Researcher: Which surface does this nanobody cover? The target is a protease complex subunit PrcB family protein from Bacillales.

Target sequence: MKGKSILAVALTLQVLAAYPVQAAVTSTPQTTTNAILVNGEQSSLAKAPILVQQRTYVTAEDASRILGGTWKQDATNGEMKLAKGTLTFQLVTGKVALNGKWLLDGQGAIVRDKQVYVPLRWMAEQAGHQITWNAEKKAVEIVMAGEESAFTLVDADKLTEQERTFIESVKEQQGIHKQGDLYVIARGSSPNPGYGLQVTKVEQSLEQLFVYVKQTQPDPGKMYPQVISYPYLTAKVKLPPYTTISFLDAETKKPLFPTEGNGSR

Starting nanobody: EVQLVESGGGVVQPGGSLRLSCAASGSTSIERINAWYRQAPGKQRELVALITSDGRINSADSVKGRFTISRVNAKDTVYLQMNSLRPEDTALYYCYMLLRRYNEYHEYWGQGTLVTVSS

Modeller: It covers a loop rich in proline, tyrosine and aliphatic residues, the neighbouring strands, and a charged helical patch. All structures and binding effects here come from computation, not measurement. Numbering is sequential along each chain, with no antibody scheme, so residues above 119 always belong to the target.

Researcher: How does the first trial, E31D+N58K+N103E, fare?

Modeller: It scores above the start and becomes the working design. In CDR3, Glu103 keeps the contact Asn103 has with target Leu233, adds Gln198 and hydrogen-bonds to the Val199 backbone. In CDR2, Lys58 bonds to the backbone of Gln226, a residue the shorter asparagine only grazes. In CDR1, Asp31 gives up a salt bridge to Lys171 but escapes the like charge of Glu168. No single substitution can take the credit.

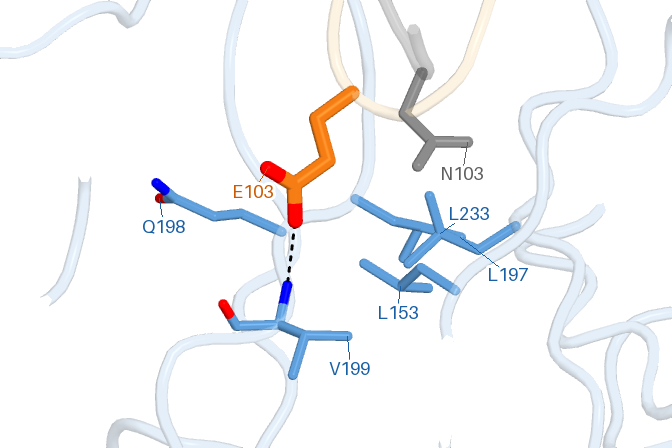
N103E near target Gln198, Val199 and Leu233, with the old binder overlaid on the new pose, the old side chain gray, the new orange and target residues blue. These views use one predicted model apiece and draw its polar contacts as dashes; a bond that most other predictions lack is treated as absent in the text.

Researcher: What about R100K+Y105H in CDR3?

Modeller: A predicted gain, so both stay. Arg100 has no stable partner in the working design, whereas Lys100 bonds to the target's Tyr232 backbone. Position 105 only brushes the target with either ring. Elsewhere, binder Asp31 gains a hydrogen bond to Tyr232 and Asp54 a salt bridge to Lys171, so the benefit may be partly indirect.

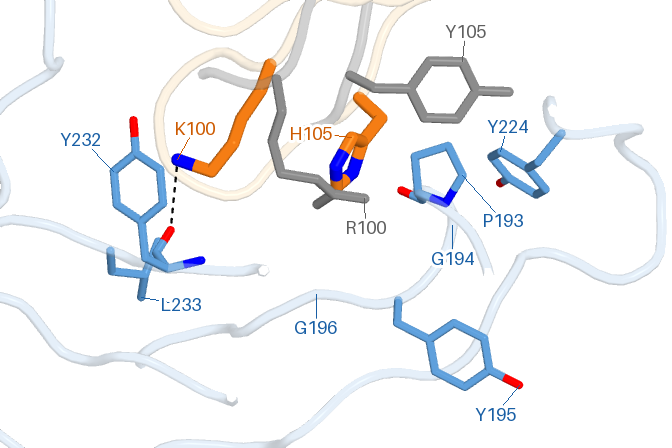
R100K+Y105H with target Pro193, Tyr195, Tyr224 and Tyr232.

Researcher: And E107Q, further along that loop?

Modeller: It is predicted to be beneficial and is carried forward. Glu107 hardly reaches target Lys222 and Met223, while Gln107 bonds to the Met223 backbone and rests against Tyr224. A neutral amide can donate hydrogen bonds and is easier to bury than a carboxylate, which may suit this loop.

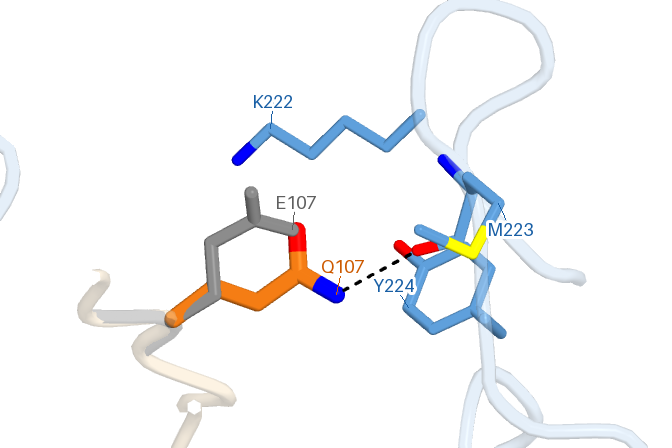
E107Q beside target Lys222, Met223 and Tyr224, with the old binder overlaid on the new pose.

Researcher: What does I30S+Y102L do?

Modeller: The pair is predicted to be neutral and is not adopted. In CDR1, Ser30 trades isoleucine's packing against target Arg164 for another hydrogen bond to Asp157. In CDR3, Leu102 retains tyrosine's contacts with Leu153, Val154 and Asp155 but loses target Gly3 and Lys4. The effects may be small or may cancel.

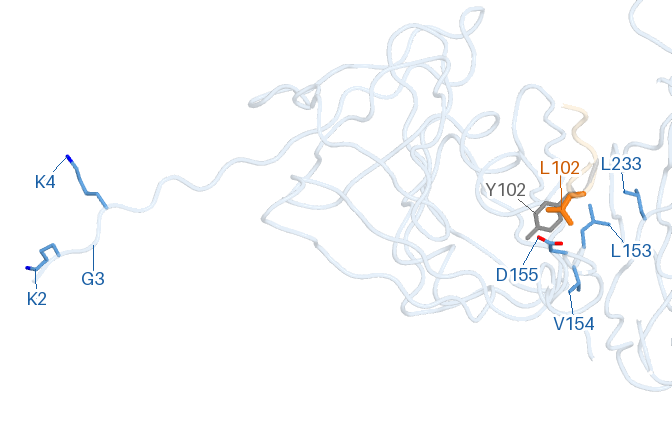
Y102L with target Gly3, Lys4, Leu153, Val154 and Asp155.

Researcher: How about D54Y in CDR2?

Modeller: It scores far below the working design. Asp54 pairs with target Lys171 despite the nearby acids Glu168 and Glu172; tyrosine merely lies against Glu168. Binder Thr52 also loses Val227, and Arg56 its bond to Ile228, suggesting that the salt bridge positions CDR2.

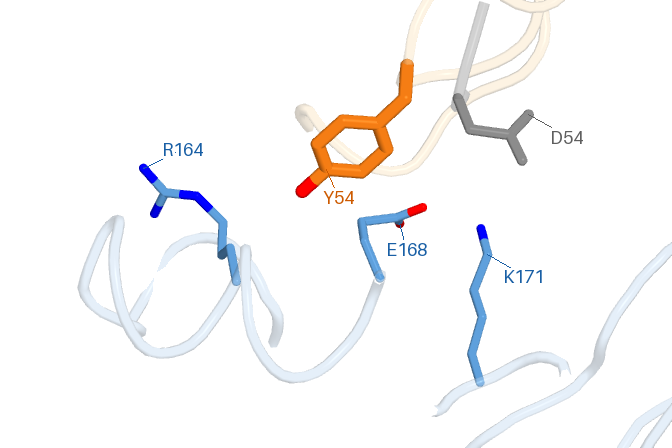
D54Y with target Arg164, Glu168 and Lys171.

Researcher: And Y96W, at the base of CDR3?

Modeller: That is a predicted loss. Either ring meets target Pro225, but the pose shifts, separating binder Leu98 from Tyr224 and Trp109 from Met223. The larger indole may disturb how its neighbours fit.

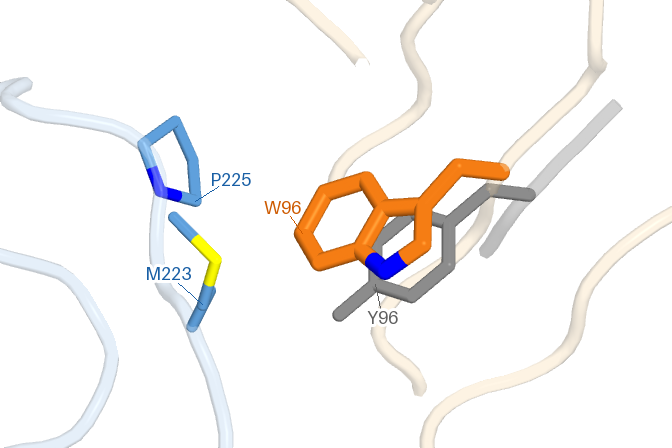
Y96W beside target Met223 and Pro225.

Researcher: What happens with K100V?

Modeller: It is predicted to be deleterious. Lys100 only skims target Asp155 in this comparison, and valine finds no lasting partner, so direct contacts explain little. The binder does move, and its Leu98 loses Tyr224.

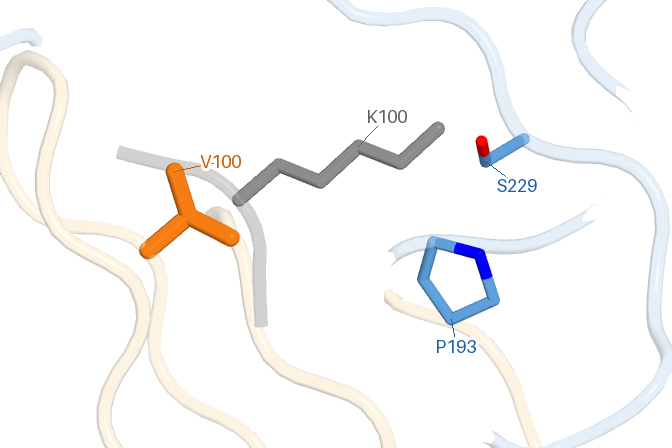
K100V with target Pro193 and Ser229.

Researcher: Suppose the trial is I30S+D54G+Y102L?

Modeller: The combination is inferior by the score. Ser30 and Leu102 behave as before, but Gly54 forfeits the salt bridge to target Lys171. Binder Thr52 leaves Val227, and Arg56 swaps the Ile228 backbone for Glu172. Since the other two substitutions are neutral together, D54G is the likely cause.

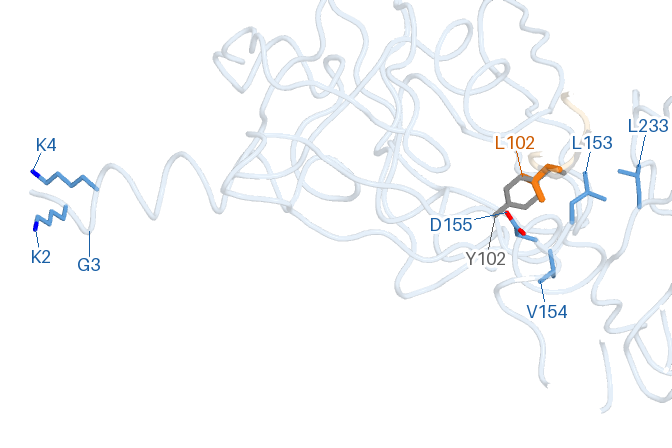
Y102L, from the triple substitution, near target Leu153, Val154 and Asp155.

Researcher: How does L98F+Y102W+E104V fare in CDR3?

Modeller: It brings a large predicted loss. Phe98 keeps leucine's partners, target Pro193 and Tyr224, and position 104 has no consistent contact either way. Trp102 retains only Asp155 of tyrosine's partners. The pose shifts, with binder Glu103 losing Leu153 and Leu233, and Trp109 losing Met223. Added bulk may be responsible, but the substitutions cannot be separated.

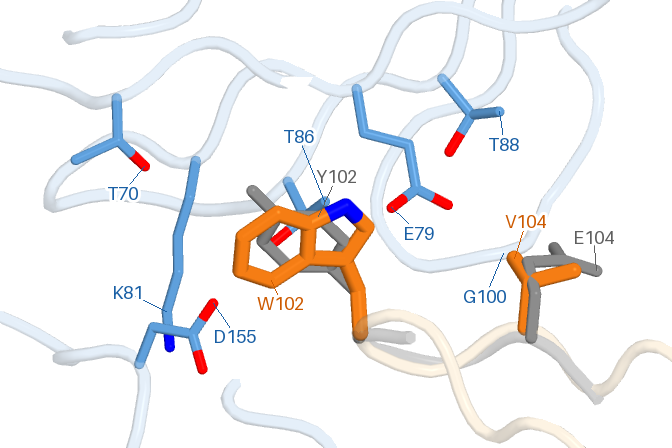
Y102W+E104V with target Glu79, Lys81 and Asp155, the old binder overlaid on the new pose.

Researcher: And E103I+Q107D?

Modeller: The pair is predicted to be severely damaging. It replaces two residues that bond to the target backbone, Glu103 at Val199 and Gln107 at Met223. Losing those bonds is a plausible cause, but the variant cannot be placed reliably, so its contacts are unknown.

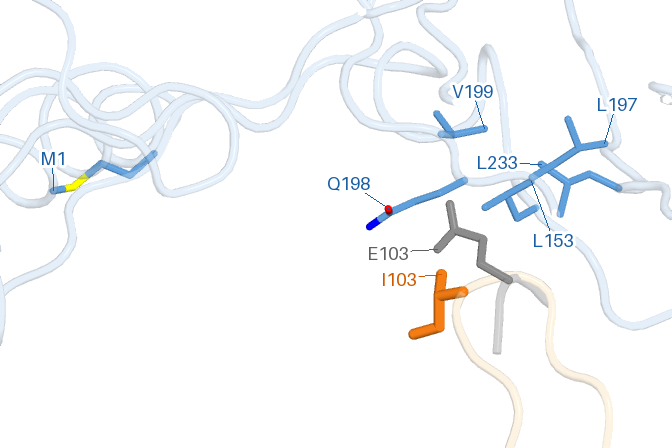
E103I with target Leu153, Gln198, Val199 and Leu233.

Researcher: What about T28I in CDR1?

Modeller: It is predicted to be tolerated, with no clear gain, so Thr28 stays. Both side chains only graze target Asp157, as fits a position on the rim.

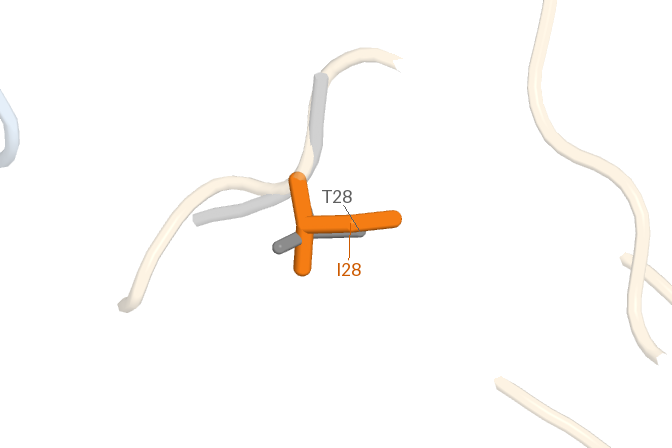
T28I, with no target residue near enough to draw.

Researcher: What does R56K do in CDR2?

Modeller: It scores below the working design. Arg56 bonds to the target's Ile228 backbone and lies against Tyr230. Lysine pairs with Glu172 instead, the pose shifts, and binder Thr52 loses Val227. Positive charge alone seems insufficient.

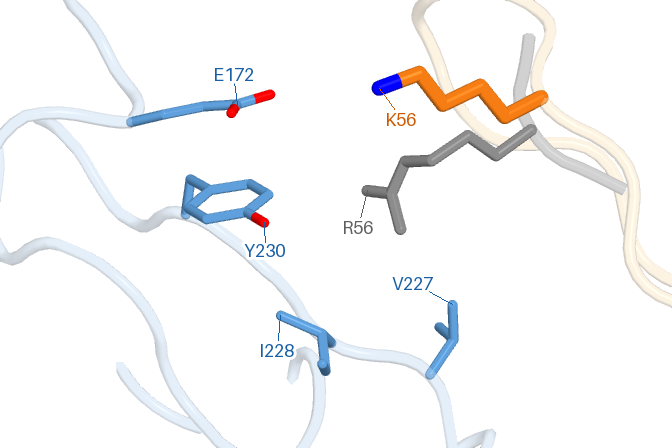
R56K with target Glu172, Val227, Ile228 and Tyr230.

Researcher: And R56V?

Modeller: This too is a predicted loss. Short valine holds neither Ile228 nor Tyr230, and the binder shifts. Both variants suggest that the site favors arginine's reach and flat, hydrogen-bonding guanidinium group.

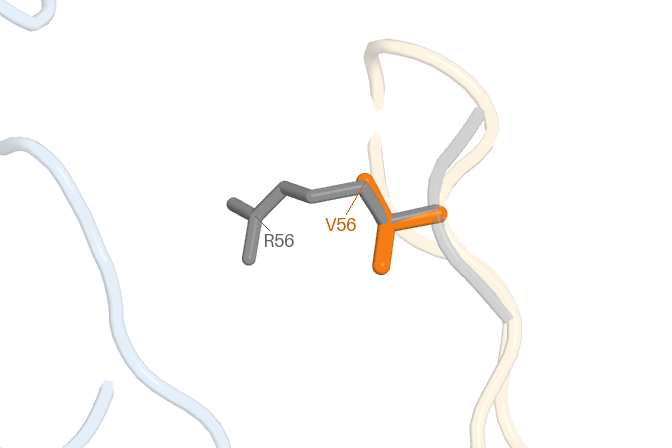
R56V, the old binder overlaid on the new pose, with no target residue near enough to draw.

Researcher: How does D31T+Y102Q compare?

Modeller: It is inferior by the score. Thr31 lacks aspartate's hydrogen bond to target Tyr232. Gln102 gives up target Gly3 and Lys4, bonds to Val154 and Thr234, and touches Leu233, which binder Glu103 loses. New hydrogen bonds evidently need not bring a gain, though either substitution could be responsible.

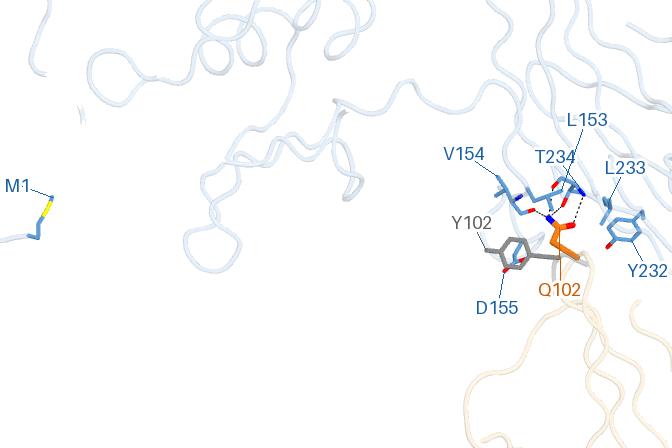
Y102Q with target Val154, Asp155, Leu233 and Thr234.

Researcher: What about E103L?

Modeller: It is predicted to be strongly deleterious. Leucine keeps target Leu233 but loses Leu153, Gln198 and the Val199 backbone bond. This strand probably needs a polar partner, which a hydrocarbon side chain cannot supply.

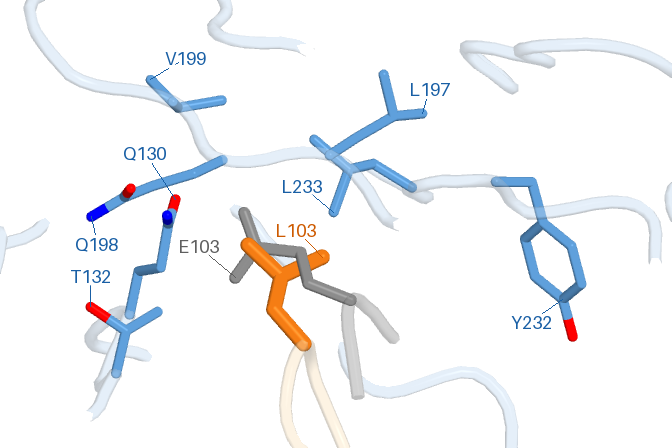
E103L with target Gln198, Val199 and Leu233.

Researcher: And D54G alone?

Modeller: It scores far below the working design. The salt bridge to target Lys171 disappears, and binder Thr52 and Arg56 again lose their holds on Val227 and Ile228. Glycine and tyrosine share this pattern, implicating the missing carboxylate more than size. The contacts do not explain why the loss is milder alongside I30S+Y102L.

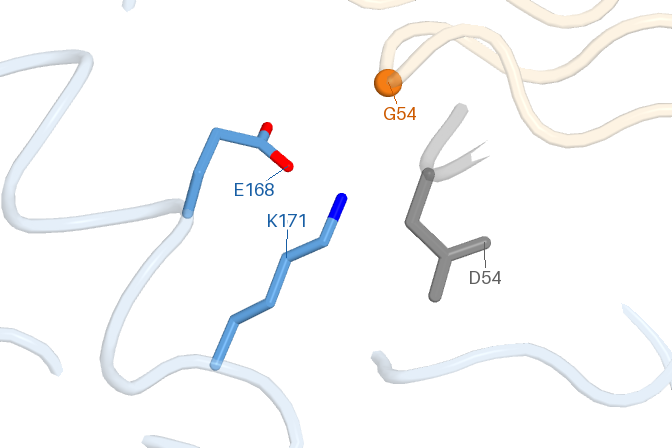
D54G beside target Glu168 and Lys171.

Researcher: How does L50V fare in CDR2?

Modeller: It is predicted to be advantageous and is kept. Leu50 touches target Val227, while Val50 meets both Val227 and Pro225. Binder Arg45, Leu47 and Lys58 gain packing against Met223, Pro225 and Val227, respectively. The smaller side chain may let the target loop settle closer.

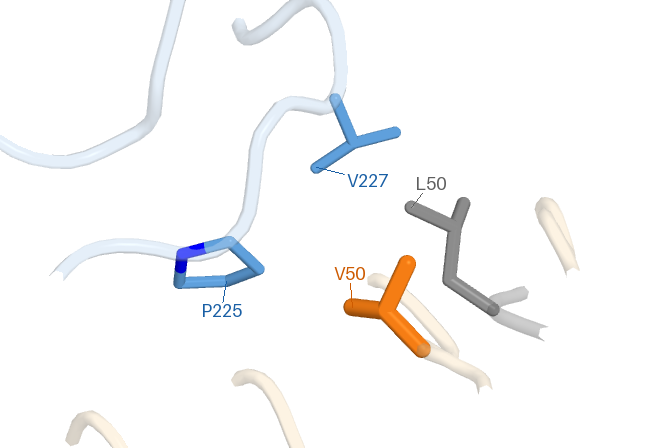
L50V beside target Pro225 and Val227.

Researcher: Which design is best overall?

Modeller: The one carrying E31D+L50V+N58K+R100K+N103E+Y105H+E107Q. It scores far above the start, and its interface is predicted with confidence.

Final nanobody: EVQLVESGGGVVQPGGSLRLSCAASGSTSIDRINAWYRQAPGKQRELVAVITSDGRIKSADSVKGRFTISRVNAKDTVYLQMNSLRPEDTALYYCYMLLKRYEEHHQYWGQGTLVTVSS

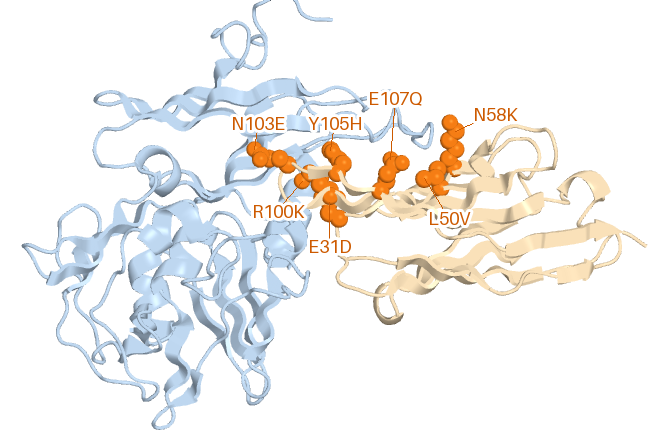
The final complex, with the target pale blue, the binder pale orange and side chains that differ from the start as orange spheres.

Researcher: So what does this target want from a binder?

Modeller: The predictions favor polar side chains that reach its backbone: Glu103 to Val199, Gln107 to Met223 and Arg56 to Ile228. Lys58 and Lys100 make similar bonds, and Asp31 bonds to Tyr232, though their individual benefits are less certain. An acid at binder position 54, opposite Lys171, is strongly favored.

For packing, they favor compact Val50 against Pro225 and Val227, with Tyr96, Leu98 and framework residues around the same target loop, and Tyr102 along Leu153 to Asp155. They disfavor a hydrophobic residue at 103, loss of the acid at 54, lysine or valine at 56, valine at 100 and tryptophan at 96.